# Designing a minibinder for a Martelella alba cupin

How can a small protein grip a surface where aromatic rings and methionines lie among charged side chains? Covering nonpolar surface is favorable, but polar groups stripped of water need new partners, and everything must fit. This is the problem posed by a cupin domain-containing protein from Martelella alba, approached here with a 77-residue minibinder.

Target sequence: MLLMSEAEGEMTAMRAWFRDGTVTHWHSHPRGQLLVALSGAGRACCEGGTVIALAPGDALWFPPGNRHWHGAAEGSDFSYISVQQVEDGAYVRWMEPVGQAKNEEPPR

Starting design: MSRKSKMFLEAAGLPPEEYDLSDSQVQKILDVAREMLKDFPGAVVEQAFDKKKKEVAIRLTRDGKEDVREYPFSAFN

Backbone model:
Amino acid sequence: MLLMSEAEGEMTAMRAWFRDGTVTHWHSHPRGQLLVALSGAGRACCEGGTVIALAPGDALWFPPGNRHWHGAAEGSDFSYISVQQVEDGAYVRWMEPVGQAKNEEPPR
Amino acid sequence: MSRKSKMFLEAAGLPPEEYDLSDSQVQKILDVAREMLKDFPGAVVEQAFDKKKKEVAIRLTRDGKEDVREYPFSAFN
Repeated sequence: MLLMSEAEGEMTAMRAWFRDGTVTHWHSHPRGQLLVALSGAGRACCEGGTVIALAPGDALWFPPGNRHWHGAAEGSDFSYISVQQVEDGAYVRWMEPVGQAKNEEPPR
Repeated sequence: MSRKSKMFLEAAGLPPEEYDLSDSQVQKILDVAREMLKDFPGAVVEQAFDKKKKEVAIRLTRDGKEDVREYPFSAFN
């Protein structure tokens, strides 16, 4: 954790490293999330969209309430910094895993 | 779930309720990283989790050099 807070409206910041094509669960952020790619090859997808490739230096903004996932591209590692604000004691809402057993890619 | 484990897992992009990681295990992982830093000062420290394999990897990087160590979760019981 790069910056930790539980106070309303304060920022949190994290450094994450994903290995070998692994990805987050679907999730959303009540006040949005800035994601800045640091190393490796990444991928991200918003609900209803297509998978976007990420390279070091790329940045994405996920709007408040937007369901999304992100992580490492297949066969690669990926690291990033993310920044999100606290609302009502939370900065994230976790949801289901990406894909079913037969489908590792999101429906869209 | 304890606060330390929750924050550690969320920083890794993982839903805390789906992992069985205690505060003690988290502290031991952080201690390994601290020991690695003694031999690699100023390195960036990152951790990655594999729920299926129940493994954690710790990576230190600096100036294009890296040191990566992998452990089963049970190494920190």

All structures and outcomes here are predictions from a structural model, unverified by measurement. Each variant is made from, and compared with, the working design, meaning the best so far. Replacements always refer to the binder.

## 1. E10T and L14P

Problem: What happens with E10T in the first helix and L14P in the following loop?

Solution: The variant is predicted to bind far worse and is dropped. Binder Glu10 lies against target Tyr91 and Trp94 and hydrogen-bonds to both, while binder Leu14 only grazes Trp94. The variant has no reliable placement. Threonine may be too short, or proline may distort the loop.

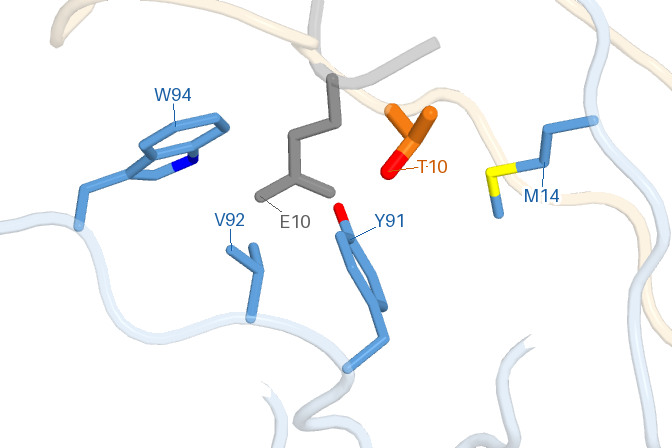
E10T near target Tyr91 and Trp94, with the old side chain gray, the new one orange and target residues blue. Dashes in these pictures mark polar contacts in a single prediction; the discussion ignores those that don't recur across predictions.

## 2. E10M and Q47I

Problem: How does E10M fare alongside Q47I in the first strand?

Solution: The pair is predicted to be severely damaging, and the model cannot position the binder with confidence. Methionine has the reach of binder Glu10 but lacks its carboxylate, so lost hydrogen bonds are a plausible cause. Binder Gln47 only brushes target Trp17, though its replacement could also contribute.

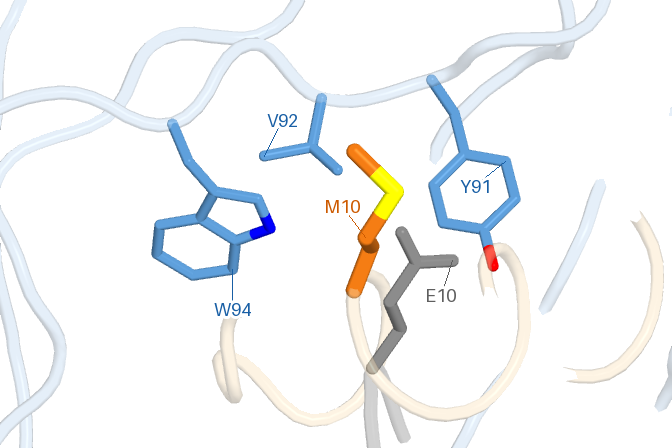
E10M beside target Tyr91, Val92 and Trp94.

## 3. Q47I and A48E

Problem: What follows from the neighboring strand replacements Q47I and A48E?

Solution: This variant scores far below the working design, with no dependable binding geometry. Binder Ala48 rests against target Trp17 and Arg19. Glutamate might seem a natural partner for arginine, but it may not fit where a methyl group sits. Its effect cannot be separated from that of Q47I.

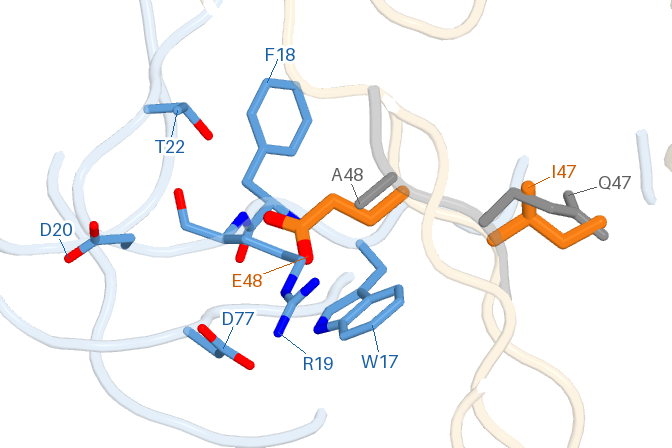
Q47I and A48E overlaid on the earlier design's pose, near target Trp17, Phe18 and Arg19.

## 4. R3K and G13F

Problem: What is the effect of R3K in the first helix with G13F in the loop?

Solution: Predicted binding is greatly diminished, and the binder's position becomes uncertain. Binder Arg3 forms a salt bridge with target Glu6, which lysine could in principle keep. Binder Gly13 skims target Phe18, Thr24, Tyr80 and Trp94, so crowding by the new ring is a reasonable suspicion.

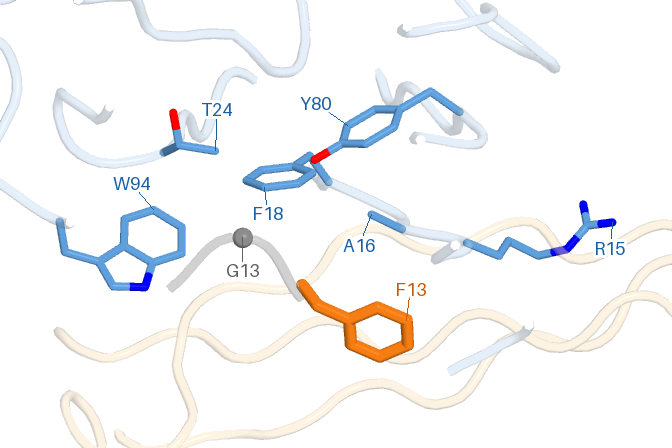
G13F overlaid on the earlier design's pose, among target Phe18, Thr24, Tyr80 and Trp94.

## 5. P15D and A48E

Problem: How does the complex respond to P15D in the loop together with A48E?

Solution: The replacements are predicted to destabilize it severely, leaving no trustworthy arrangement. Binder Pro15 contacts target His25 and Trp94, and a short, charged aspartate probably covers those rings poorly. Glutamate may again crowd the binder's position 48.

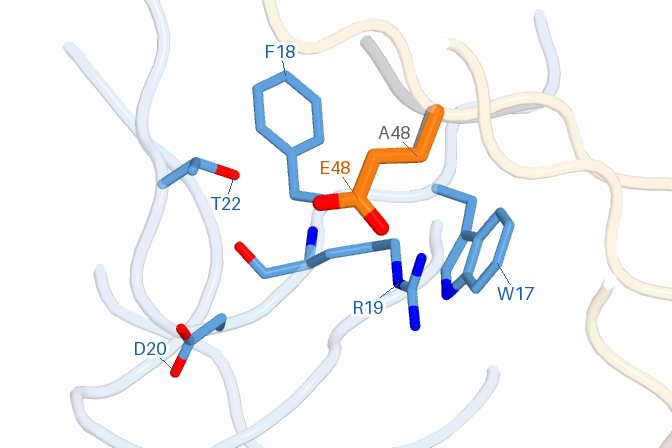
A48E overlaid on the earlier design's pose, near target Trp17 and Arg19.

## 6. A57M and R59W

Problem: What do A57M and R59W do in the second strand?

Solution: The variant is predicted to bind much worse, and no convincing complex emerges. Binder Ala57 sits against target Trp17 and Arg19, while binder Arg59 lies on Trp17 and forms a salt bridge with target Asp77. The replacements add bulk and remove a charge, either of which could spoil the fit.

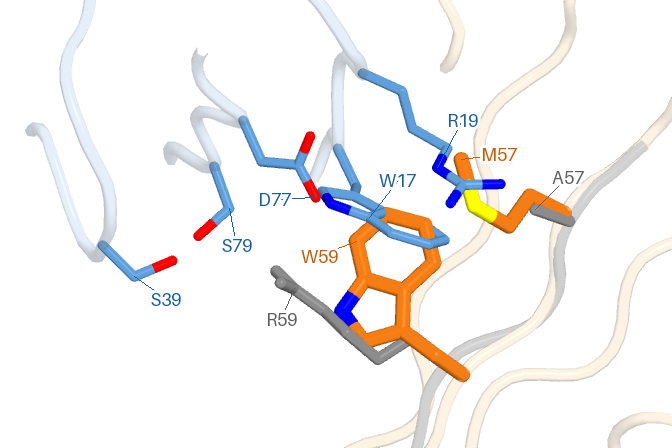
A57M and R59W overlaid on the earlier design's pose, near target Trp17, Arg19 and Asp77.

## 7. E10S and A57V

Problem: How does the binder fare with E10S and A57V?

Solution: It scores far below the working design and cannot be placed reliably. Serine can hydrogen-bond but probably cannot reach target Tyr91 and Trp94 as glutamate does. Branched valine may also be too wide for the space beside target Trp17 and Arg19.

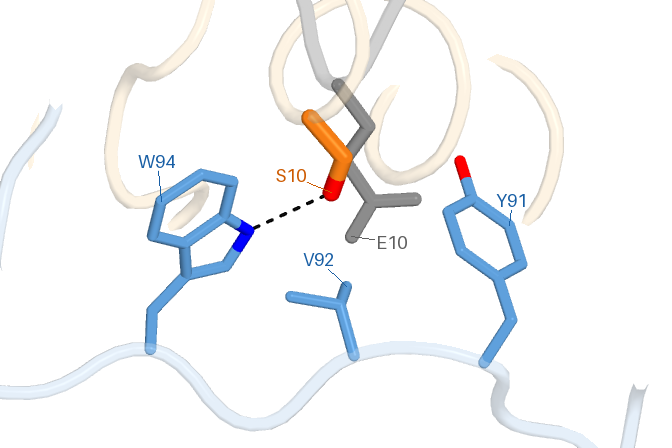
E10S beside target Tyr91, Val92 and Trp94.

## 8. E10V and A48E

Problem: What results from combining E10V with A48E?

Solution: A large loss of binding is predicted, with the geometry unresolved. Valine's side chain cannot hydrogen-bond to target Tyr91 or Trp94. Every variant carrying A48E has also fared badly, so the cause may lie at either position or both.

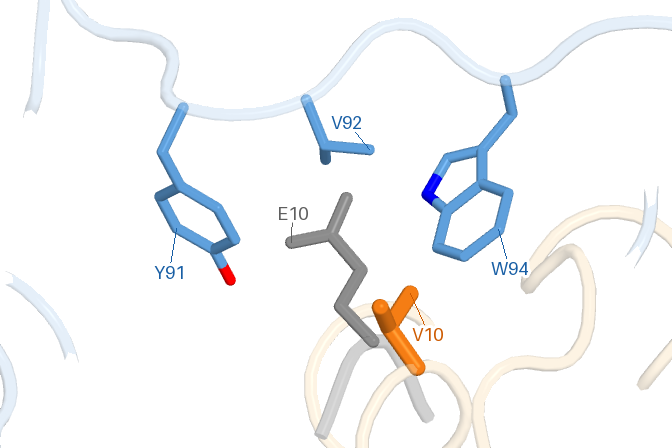
E10V overlaid on the earlier design's pose, beside target Tyr91 and Trp94.

## 9. E18H and A48I

Problem: What happens with E18H in the loop and A48I in the first strand?

Solution: These replacements are predicted to be highly damaging, and no credible placement is found. Binder Glu18 touches and hydrogen-bonds to target His25, an interaction histidine may not reproduce. Isoleucine is uncharged, so if the binder's position 48 is responsible, size would explain both this result and those with glutamate.

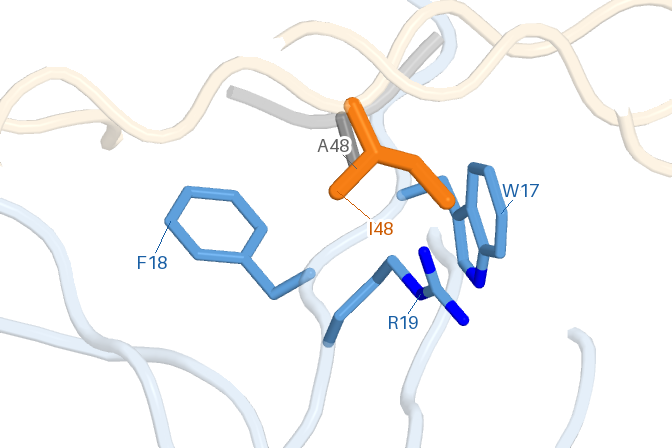
A48I overlaid on the earlier design's pose, near target Trp17, Phe18 and Arg19.

## 10. L14Y and Q47Y

Problem: What is the effect of L14Y in the loop and Q47Y in the first strand?

Solution: The pair is predicted to boost binding and is carried forward into the working design. Whereas binder Leu14 only grazes target Trp94, Tyr14 lies against target Phe18 and hydrogen-bonds to the backbone of target Trp17. Binder Tyr47, like the glutamine before it, scarcely meets Trp17.

Elsewhere, binder Met7 gains contact with target Glu6, and binder Pro16 loses contact with Trp94. The new interactions of Tyr14 may help, but neither replacement is tested alone.

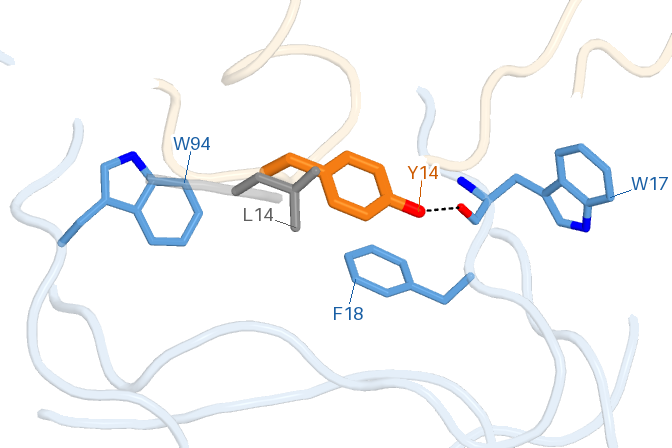
L14Y near target Trp17, Phe18 and Trp94.

## 11. R3E and R59M

Problem: How does the working design respond to R3E and R59M?

Solution: Predicted binding falls sharply, and the model loses confidence in the arrangement. Binder Arg3 touches target Glu6 and pairs with its charge, so glutamate likely turns attraction into repulsion. Binder Arg59, now without a steady salt bridge, still lies on target Trp17, and methionine may cover that ring less well.

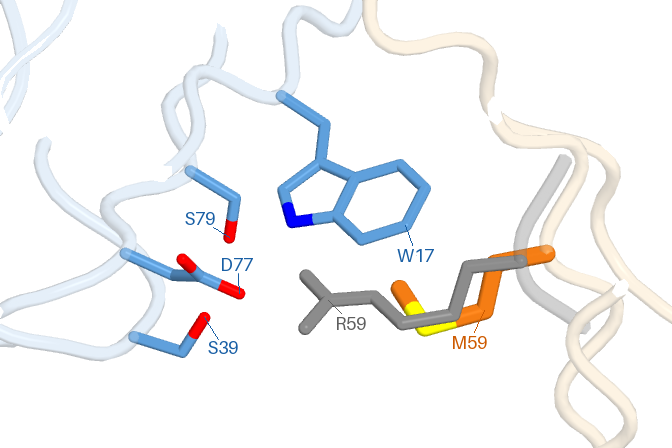
R59M near target Trp17, Ser39, Asp77 and Ser79.

## 12. A11G and E46L

Problem: What follows from A11G in the first helix and E46L in the first strand?

Solution: The variant scores far below the working design. Binder Ala11 nestles against target Met1 and Met14, whereas glycine only skims them and their neighbors. Binder Leu46 keeps glutamate's contact with target Arg15 and Trp17 but loses the salt bridge to Arg15. Both losses could matter, and glycine may also loosen the helix.

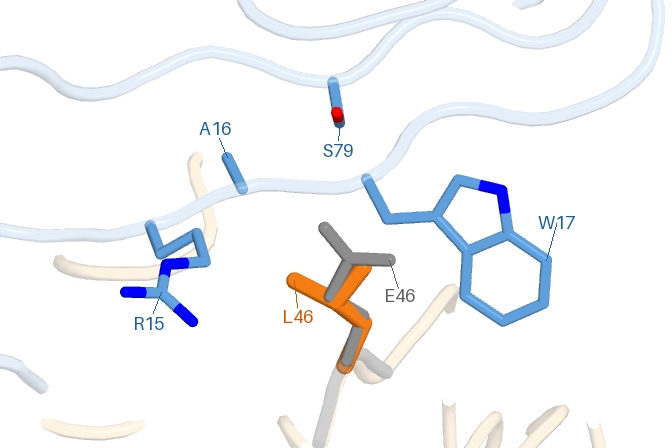
E46L beside target Arg15 and Trp17.

## 13. F8L and G13T

Problem: What do F8L in the first helix and G13T in the loop do?

Solution: They are predicted to destabilize the complex greatly, leaving its geometry in doubt. Binder Phe8 hardly reaches target Met1, though it may support the binder's fold. Binder Gly13 lies close to target Ala16, Phe18, Thr24, Tyr80 and Trp94. As with phenylalanine there, threonine may lack room or disfavor the loop's shape.

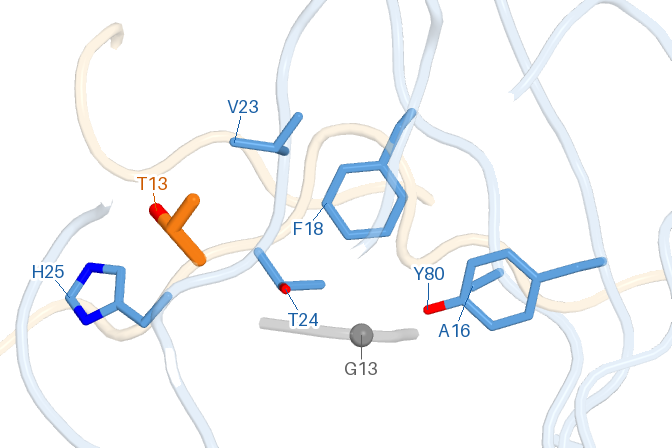
G13T overlaid on the earlier design's pose, near target Ala16, Phe18, Thr24 and Tyr80.

## 14. A11Q and R59H

Problem: How does A11Q fare together with R59H?

Solution: The variant is predicted to bind worse and is set aside. Binder Gln11 still contacts target Met1 and Met14, and binder His59 still meets target Trp17, but the surroundings shift. Binder Lys4 gains target Met4, and binder Met7 trades target Glu6 for Thr12 and Tyr91. Binder Tyr14 loses its hold on target Trp17 and Phe18. The replacements may seat the binder differently.

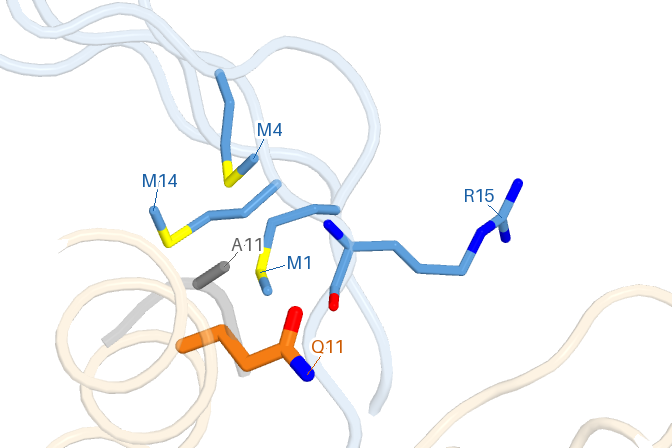
A11Q among target Met1, Met4, Met14 and Arg15.

## 15. P15K and E70D

Problem: What happens with P15K in the loop and E70D in the third strand?

Solution: The combination is predicted to be advantageous, and both replacements join the working design. Binder Lys15 keeps proline's contacts with target His25 and Trp94 and adds a hydrogen bond to the backbone of target Met95. Unlike the aspartate tried there, lysine offers a long hydrocarbon stem and a hydrogen-bond donor. Binder Asp70 preserves the salt bridge with target Arg19. The added bond is a plausible, but not isolated, source of the gain.

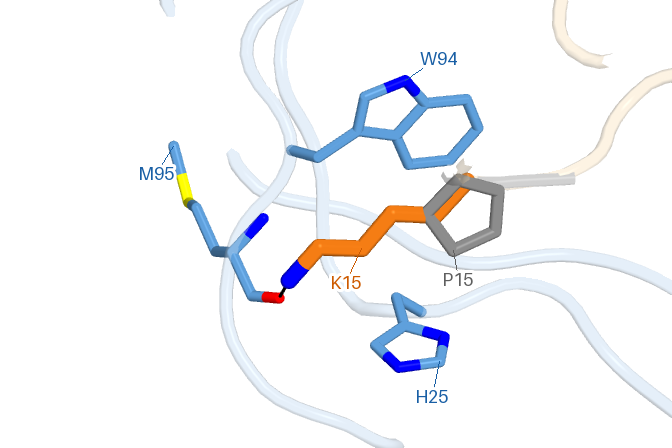
P15K beside target His25, Trp94 and Met95.

## 16. Y14L and V32A

Problem: What is the effect of Y14L in the loop with V32A in the second helix?

Solution: This variant scores above the working design and replaces it. Restoring binder Leu14 gives up the hydrogen bond to target Trp17 and the contact with target Phe18, leaving a light touch on target Trp94. Neither valine nor alanine at binder position 32 steadily meets the target. The contacts do not explain the gain, but Tyr14 appears dispensable.

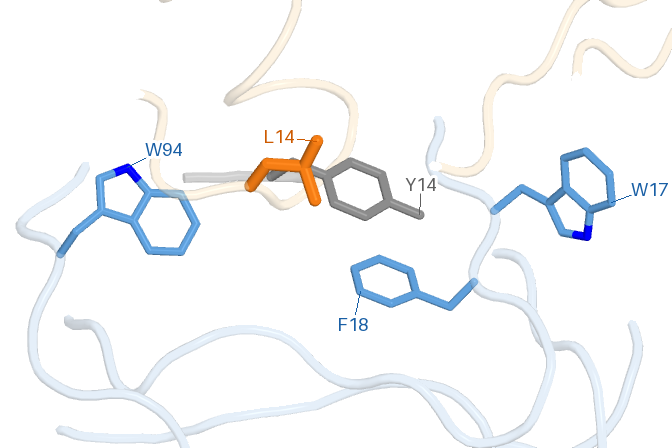
Y14L near target Trp17, Phe18 and Trp94.

## The final design

Variant 16 is the best overall and is predicted to bind far better than the start, with a confidently modelled interface. It carries P15K, V32A, Q47Y and E70D.

Final sequence: MSRKSKMFLEAAGLKPEEYDLSDSQVQKILDAAREMLKDFPGAVVEYAFDKKKKEVAIRLTRDGKEDVRDYPFSAFN

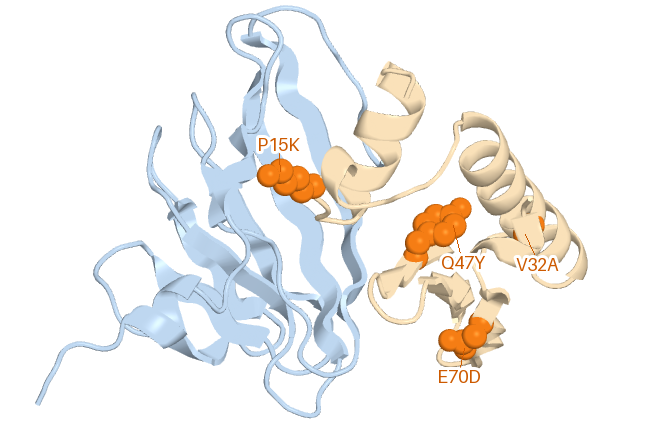
The final complex, with the target pale blue, the binder pale orange and side chains that differ from the start as orange spheres.

## What this target wants

Because replacements come in pairs, preferences at single positions remain inferences. Around target Tyr91 and Trp94, the predictions favor a long hydrogen-bonding side chain, binder Glu10. Beside it, binder Ala11 suits target Met1 and Met14, and binder Met7 lies against target Met4, Glu6 and Tyr91. In the binder's loop they favor Gly13, Lys15 reaching past target Trp94 to the Met95 backbone, and Glu18 against target His25.

Across target Trp17 and Arg19, the predictions favor small side chains at binder positions 48 and 57, with binder Arg59 lying on Trp17. They also favor complementary charges: binder Arg3 with target Glu6, binder Glu46 with target Arg15, and an acid at binder position 70 with target Arg19.

The models argue against added bulk at binder positions 13, 48 and 57, short or nonpolar substitutes for Glu10, and removing or reversing the paired charges. Extra contacts alone, as binder Tyr14 shows, do not guarantee better predicted binding.